# Nanobody substitutions against a PARP catalytic domain-containing protein

The target was a PARP catalytic domain-containing protein from Clupeocephala, possibly a single domain of it.

Target sequence: LSGNNFSVFGNYDKTYVMYHGTTSSSAQSILKSGFKQSSGGMLGRGVYLSRDLEKASRYPIDLDEHLRVVIKVKVRVGKVKAIDCQNHPLQKTWHDKGYDTAWVPPNCGMVKSGLEENCVWDPERIKIIDTIKPKPFSSPAT

Starting nanobody, numbered sequentially along the chain: EVQLVESGGGLVQAGGSLRLSCVASGIDISDVFLAWYRQPPGNERDWVATIIDDDIDYADSVKGRFTVSRDNAKNTLYLQMNSLEPEDTATYYCWDVFGDIWGQGTLVTVSS

A model of the two together, with the target as the first chain:
Amino acid sequence: LSGNNFSVFGNYDKTYVMYHGTTSSSAQSILKSGFKQSSGGMLGRGVYLSRDLEKASRYPIDLDEHLRVVIKVKVRVGKVKAIDCQNHPLQKTWHDKGYDTAWVPPNCGMVKSGLEENCVWDPERIKIIDTIKPKPFSSPAT
Amino acid sequence: EVQLVESGGGLVQAGGSLRLSCVASGIDISDVFLAWYRQPPGNERDWVATIIDDDIDYADSVKGRFTVSRDNAKNTLYLQMNSLEPEDTATYYCWDVFGDIWGQGTLVTVSS
Repeated sequence: LSGNNFSVFGNYDKTYVMYHGTTSSSAQSILKSGFKQSSGGMLGRGVYLSRDLEKASRYPIDLDEHLRVVIKVKVRVGKVKAIDCQNHPLQKTWHDKGYDTAWVPPNCGMVKSGLEENCVWDPERIKIIDTIKPKPFSSPAT
Repeated sequence: EVQLVESGGGLVQAGGSLRLSCVASGIDISDVFLAWYRQPPGNERDWVATIIDDDIDYADSVKGRFTVSRDNAKNTLYLQMNSLEPEDTATYYCWDVFGDIWGQGTLVTVSS
């Protein structure tokens, strides 16, 4: 097996830090048993993660900030597909087409918030590093 | 240290063409996910195109007019912009998506 000419695995083996915002009880379950695929969502089945700590800190949307937990992970993203609009042909079928992660680019027009999203099909690609407190919401207070 | 440096912006008449360059140092552009973004005056940065391995995706507003390419020997990402319109006026940035490194930007102004 020759060395770096095996680079196809290098491109698919890259790992990136991402975040998952959740409840304290769900975080305990994830720490004990690992992530599970969602049953659905904007990008279909998978584990929803963001490289944007501020975005992850807003989830769950309906929970007060001090009740949220953010899980910091490393993700081996594999083959990535950019999904840049609603009704994209691969929006929910990217995995069937051989992709390991679907990625919504920030400010591509797919969502009003403009925030990025990643959906990782196989929970085994996700390694938990830490649990951290959500990033405080920055406000133009006066 | 990773740096991205854009160049090639300038003033051009509507219907004209420009080629932007993004020269990388500290990374190998063949090994990273790269994107072009643009920031129209007074607006947020908008996605233009992404290159992930051999997959290139374009925003609908530029599809057919803009082409992304790279020269691995020069460690440079290109954005060829044809049939430019006044709405293409913006500062254009390249972005190492997962490294979260932006270039300084290069201004493109398209006059009518």

All structures and binding outcomes here were predicted by computation rather than measured.

## Design 1: Val32Asp/Asp53Val/Val97Met

The Val32Asp/Asp53Val/Val97Met variant was predicted to bind far worse than the starting nanobody, which remained the template (the best design so far). Binder Val97 in CDR3 had rested against target Trp103 and hydrogen-bonded through its backbone to target Arg51, while binder Val32 and Asp53 only grazed the surface. The variant could not be placed reliably, leaving the cause unresolved.

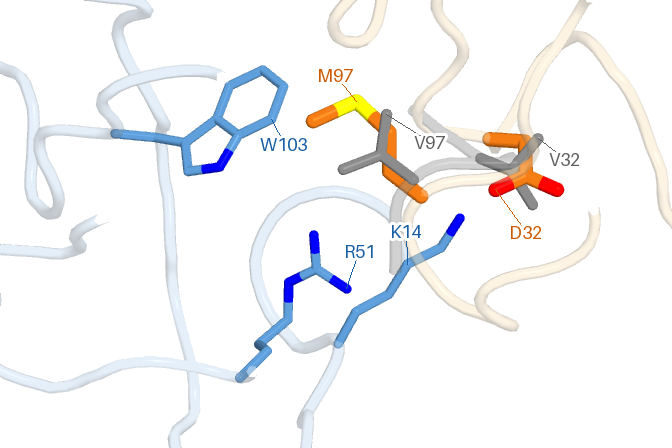
Val97Met and Val32Asp laid onto the template's pose near target Lys14, Arg51 and Trp103, with old side chains gray, new ones orange and target residues blue. In every panel, a dashed line is a polar contact in that particular model; the text goes by what most predictions agree on, which may be fewer bonds.

## Design 2: Asp57Ile/Tyr58Thr/Phe98Met

If tested, Asp57Ile/Tyr58Thr/Phe98Met was expected to come out behind the template. Binder Asp57 had formed a salt bridge with target Lys81, Tyr58 had brushed target Asp84, and Phe98 had lain against target Tyr16 and Arg51. No dependable complex emerged. Losing either the charge pair or the aromatic packing could have contributed.

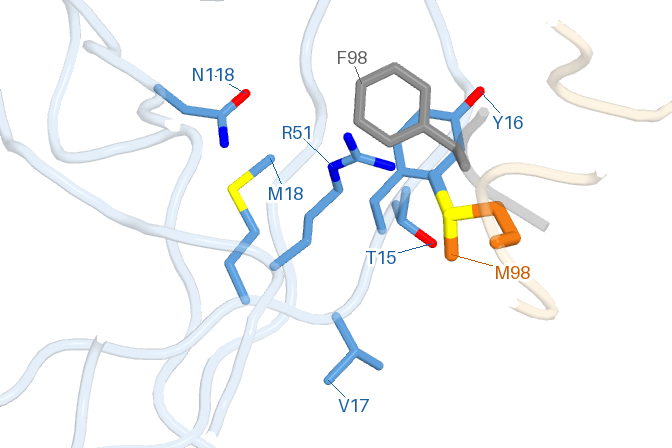
Phe98Met near target Tyr16, Met18 and Arg51.

## Design 3: Asp31Thr/Asp53Lys/Asp57Ser

When the binder took on Asp31Thr/Asp53Lys/Asp57Ser, its predicted engagement was severely impaired, and the template stood. Binder Asp31 had made a backbone hydrogen bond to target Lys14, and Asp57 had paired with target Lys81. The new contacts were uncertain, but removing three acids and adding a lysine plausibly suited this lysine-bearing surface poorly.

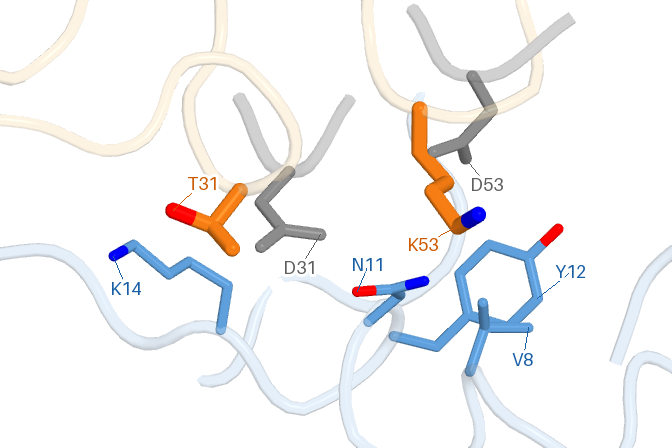
Asp31Thr and Asp53Lys near target Asn11, Tyr12 and Lys14.

## Design 4: Val32Phe/Thr50Ser/Phe98Trp

Carrying Val32Phe/Thr50Ser/Phe98Trp, the binder was predicted to attach more firmly, and it became the template. Binder Trp98 kept the contact with target Tyr16 and exchanged target Arg51 for Val77. Binder Ser50 touched target Trp103 more lightly than threonine had, and Phe32, like valine, only skimmed target Lys14. Binder Asp31 gained a backbone hydrogen bond to target Asn11. The larger ring at 98 may have improved hydrophobic packing, though its effect was not isolated.

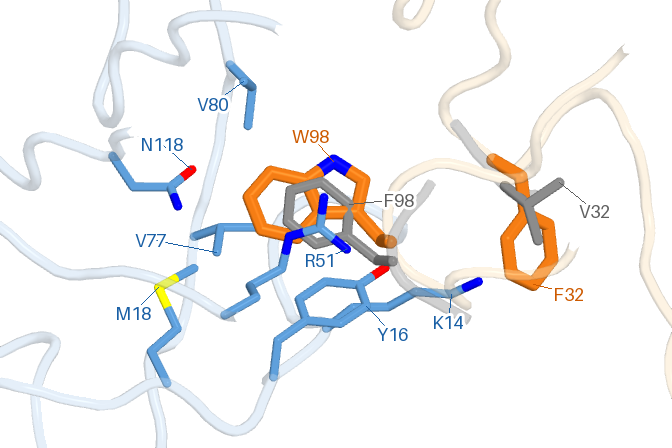
Phe98Trp and Val32Phe near target Lys14, Tyr16, Arg51 and Val77.

## Design 5: Ser50Met

With Ser50Met made, predicted binding was far poorer, so serine stayed. Binder Ser50 in CDR2 had sat just within reach of target Ala82 and Trp103. Methionine gave no trustworthy pose, perhaps because its long side chain was hard to accommodate there.

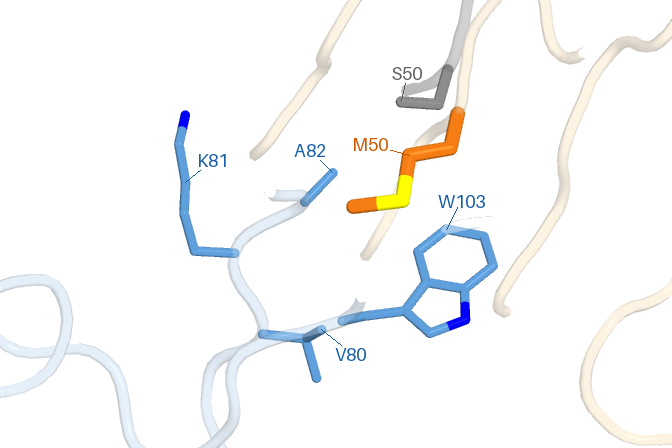
Ser50Met near target Ala82 and Trp103.

## Design 6: Asp31Asn/Ser50Gly/Ile52Leu

The Asp31Asn/Ser50Gly/Ile52Leu variant was computed to bind far worse and was dropped. The backbone of binder Asp31 had bonded to target Asn11 and Lys14, and Ile52 had nestled against target Val80, Ala82 and Trp103. Lost charge, glycine's flexibility or altered branching might have mattered, but no reliable structure distinguished them.

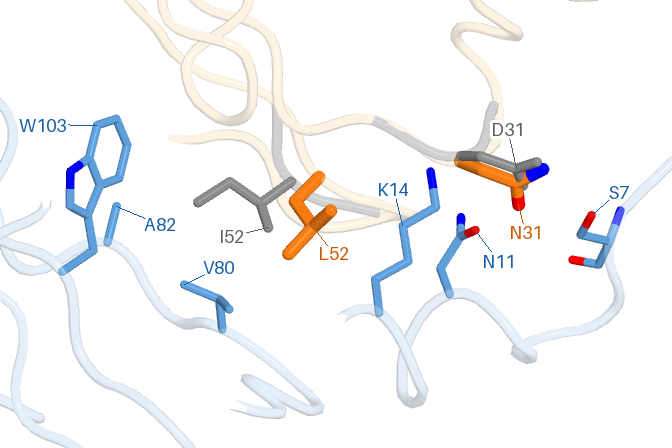
Ile52Leu and Asp31Asn laid onto the template's pose near target Asn11, Lys14, Val80 and Trp103.

## Design 7: Phe33Trp/Asp53Val/Trp98Asp

If tested, Phe33Trp/Asp53Val/Trp98Asp was expected to finish far ahead of the template, which it replaced. Binder Phe33 had contacted target Val80, whereas Trp33 also reached target Tyr16 and Trp103. Binder Val53 settled against target Gly10 and Tyr12, where aspartate had made only glancing contact. Binder Asp98 kept target Tyr16 but gave up Val77.

The pose shifted, bringing binder Trp47 against target Ala82 and binder Ser50 against target Trp103, which binder Ile52 left. Binder Asp55 moved its hydrogen bond from target Tyr99 to Tyr12, and binder Asp31 lost its backbone bond to target Asn11. Broader nonpolar packing was a plausible explanation, but the gain belonged to the substitutions together.

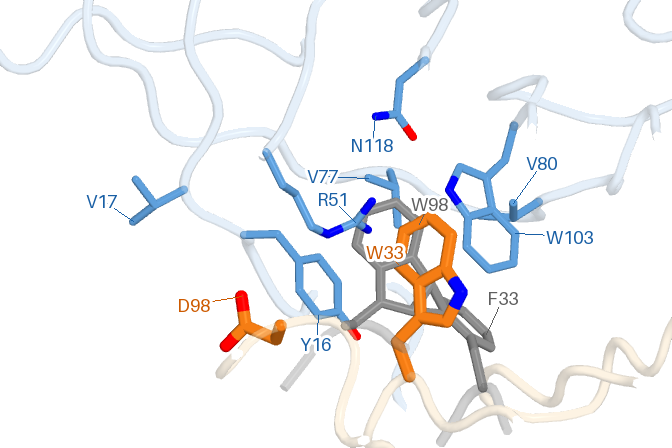
Trp98Asp and Phe33Trp near target Tyr16, Val77, Val80 and Trp103.

## Design 8: Asp31Asn/Asp57Phe/Ala59Asn

Taking on Asp31Asn/Asp57Phe/Ala59Asn greatly impaired modelled engagement, leaving the template unchanged. Binder Asp57 had held target Lys81 by a salt bridge and the backbone of target Ala82 by a hydrogen bond, neither of which a phenyl ring can supply. Binder Asp31 had bonded to target Asn11, while Ala59 scarcely met target Asp84. Without a credible pose, the loss of Asp57 was only a suspect.

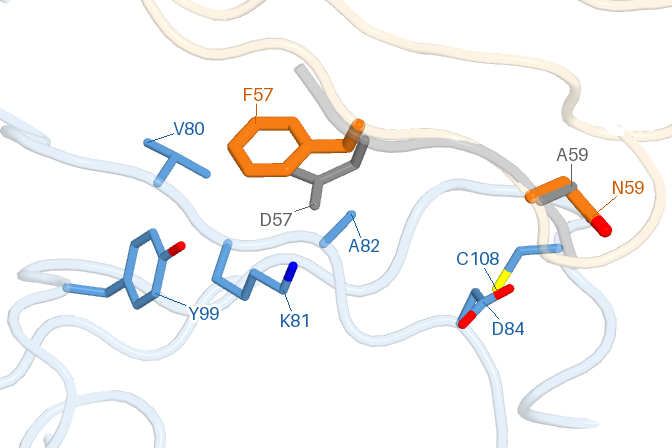
Asp57Phe and Ala59Asn laid onto the template's pose near target Lys81, Ala82 and Asp84.

## Design 9: Val97Met

Carrying Val97Met alone, the binder was predicted to attach much less firmly, so valine was kept. Binder Val97 had fitted against target Arg51 and Trp103. The variant's placement was uncertain, but the result suggested a preference for a compact side chain.

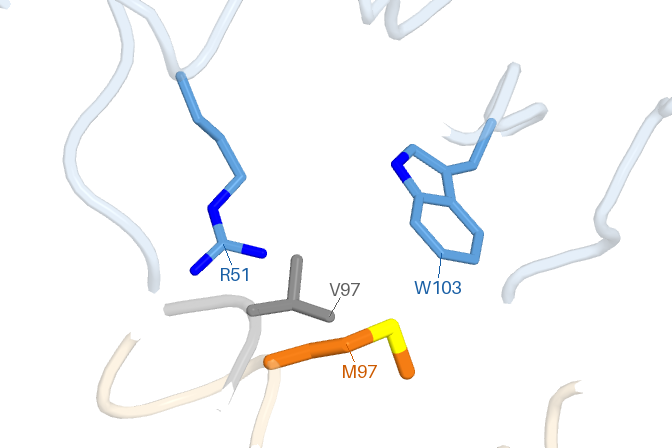
Val97Met near target Arg51 and Trp103.

## Design 10: Phe32Asp

With Phe32Asp made, predicted binding was better, and this design became the template. Binder Phe32 in CDR1 had hardly engaged target Lys14, whereas aspartate formed a salt bridge with it. Binder Asp55 also gained a salt bridge with target Lys79, while Val97 lost its packing against target Trp103. Charge pairing probably explained the improvement. Asp32 had also appeared in design 1, a reminder that a poor combination need not condemn each member.

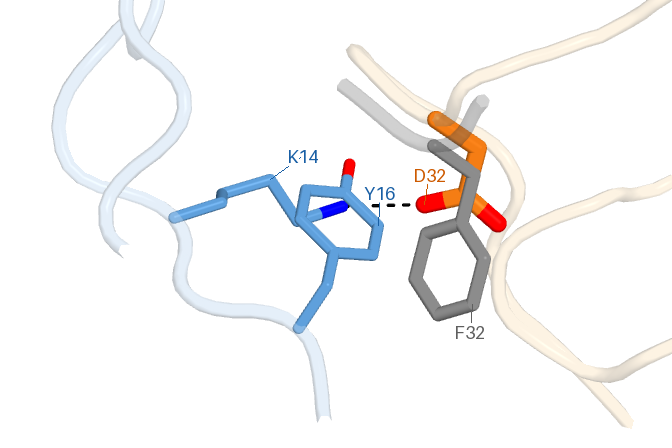
Phe32Asp near target Lys14 and Tyr16.

## Design 11: Asp28Thr/Ser50Met/Val97Met

If tested, Asp28Thr/Ser50Met/Val97Met was expected to fall far behind the template, and it was set aside. Binder Asp28 had no lasting target contact, but Ser50 had met target Trp103 and Val97 target Arg51. No convincing complex formed. Each methionine had scored as a setback alone on an earlier template, making them the likelier causes.

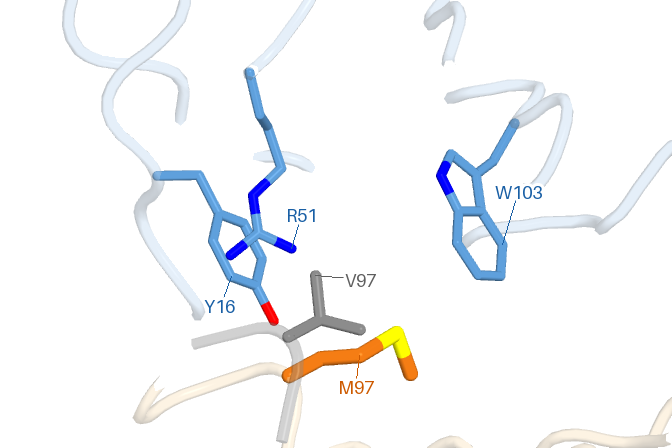
Val97Met near target Tyr16, Arg51 and Trp103.

## Design 12: Val97Met

When the Asp32 template took on Val97Met, predicted engagement was impaired, and valine again stayed. Binder Met97 retained the backbone hydrogen bond and packing with target Arg51, and both it and binder Ile52 picked up target Trp103. These added contacts did not explain the decline.

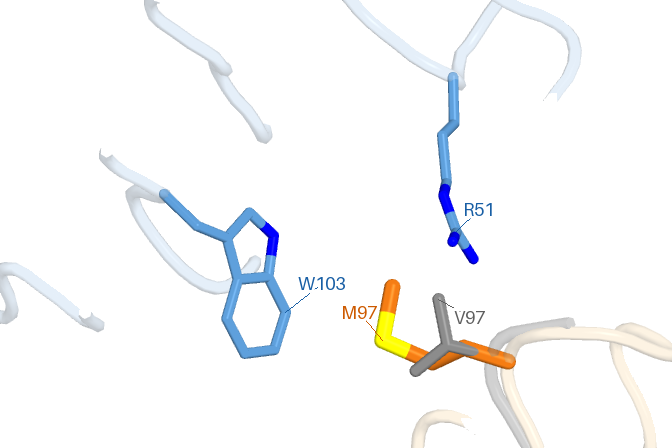
Val97Met beside target Arg51 and Trp103.

## Design 13: Val53Gly

Carrying Val53Gly, the binder was expected to attach less firmly, and the substitution was dropped. Glycine lost valine's packing against target Gly10 and Tyr12, and binder Asp55 lost its salt bridge to target Lys79. New contacts from binder Asp31, Trp33 and Ile52 to target Lys14, Arg51 and Trp103, respectively, apparently did not compensate. This suggested that nonpolar contact with that target loop mattered.

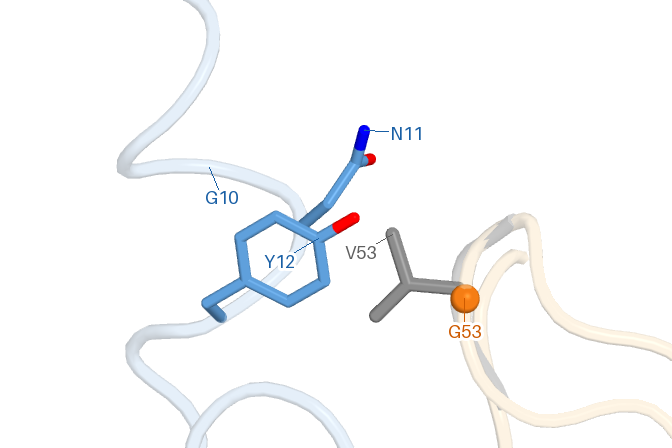
Val53Gly near target Gly10, Asn11 and Tyr12.

## Design 14: Trp33Phe/Ile52Pro/Val97Pro

With Trp33Phe/Ile52Pro/Val97Pro made, computed binding was far poorer, and the template held. Binder Trp33 had spanned target Tyr16, Val80 and Trp103, and binder Ile52 had shared Val80. The new pose was unreliable. A smaller ring may have covered less surface, while the prolines may have distorted the backbone, including where binder Val97 had bonded to target Arg51.

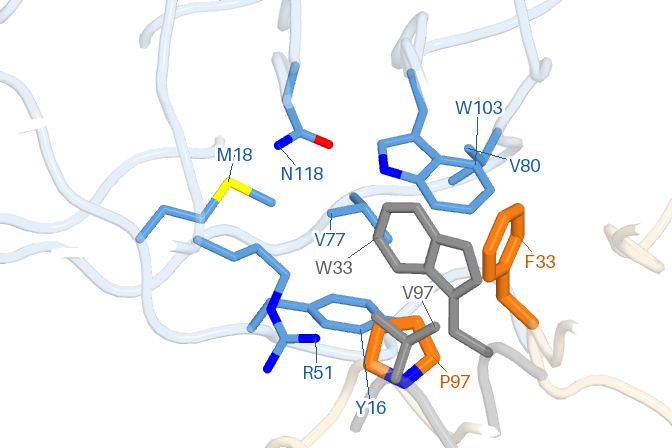
Trp33Phe and Val97Pro near target Tyr16, Arg51, Val80 and Trp103.

## Design 15: Asp32Ser/Ile52Leu/Asp55Glu

The Asp32Ser/Ile52Leu/Asp55Glu variant was predicted to bind far worse and was not kept. Binder Ser32 lost the salt bridge to target Lys14, Leu52 left target Val80, and Val97 no longer lay against target Arg51. Binder Glu55 paired with target Lys74 in place of Tyr12 and Lys79. Removing one acid and lengthening another may have pulled the interface out of register.

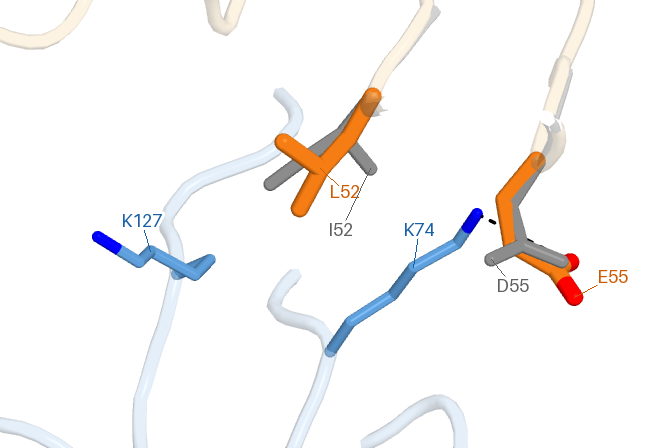
Asp55Glu and Ile52Leu with target Lys74 and Lys127, the old binder laid onto the new pose.

## Design 16: Ser50Met

If tested on the Asp32 template, Ser50Met was expected to trail it by far, so serine remained. Binder Met50 reached target Ala82 as well as serine's partner, target Trp103, but binder Asp55 lost its hydrogen bond to target Tyr12. The extra bulk may have disturbed the fit, although these contacts hardly accounted for so large a decline.

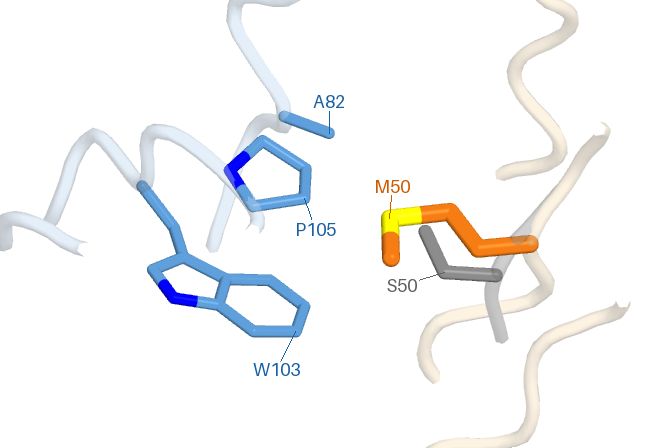
Ser50Met near target Ala82, Trp103 and Pro105.

## Design 17: Ile52Leu

When the binder took on Ile52Leu, predicted engagement was about the same, and the template kept isoleucine. Both side chains rested against target Val80. This tolerance suggested that the accompanying substitutions drove the decline in design 15, and possibly in design 6.

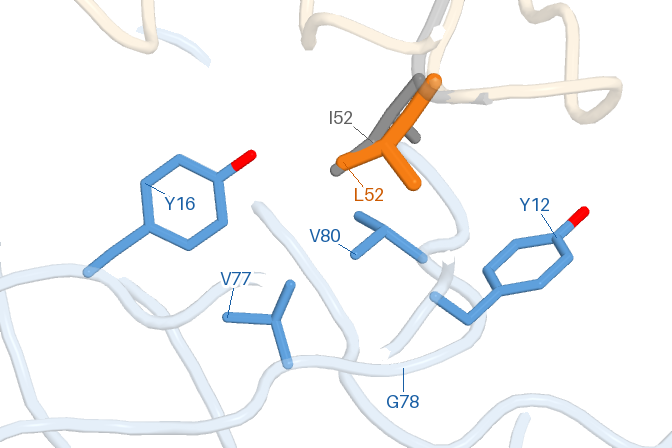
Ile52Leu near target Tyr12, Tyr16 and Val80.

## The final design

The best overall was design 10, predicted to bind far better than the starting nanobody, from which it differed by Val32Asp/Phe33Trp/Thr50Ser/Asp53Val/Phe98Asp.

Final sequence: EVQLVESGGGLVQAGGSLRLSCVASGIDISDDWLAWYRQPPGNERDWVASIIVDDIDYADSVKGRFTVSRDNAKNTLYLQMNSLEPEDTATYYCWDVDGDIWGQGTLVTVSS

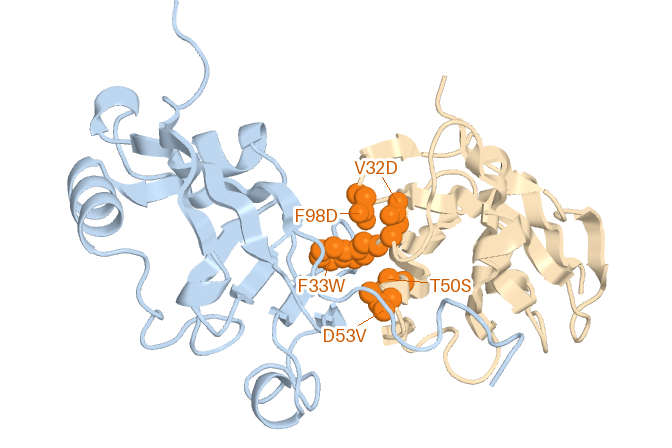
The final complex, with the target pale blue, the binder pale orange and side chains that differ from the start as orange spheres.

## What the predictions favored

The predictions favored a broad aromatic side chain at binder position 33, where tryptophan covered target Tyr16, Val80 and Trp103. Aliphatic binder residues completed the packing: isoleucine or leucine at 52 against target Val80, valine at 53 against target Gly10 and Tyr12, and valine at 97 against target Arg51. Binder Tyr37, Trp47 and Trp95 held the target loop from Pro105 to Cys108, but were never varied.

They also favored acids facing the target's lysines. In the final model, binder Asp32 and Asp98 paired with target Lys14, Asp55 with target Lys79, and Asp57 with target Lys81. Only Asp32 was supported by a single substitution.

The clearest things to avoid were methionine at binder positions 50 and 97, where smaller side chains fared better, and glycine at 53. Prolines at 52 and 97 and replacements of binder Asp31, Asp55 or Asp57 were also disfavored, though only in combinations. Extra contacts alone did not ensure better predicted binding.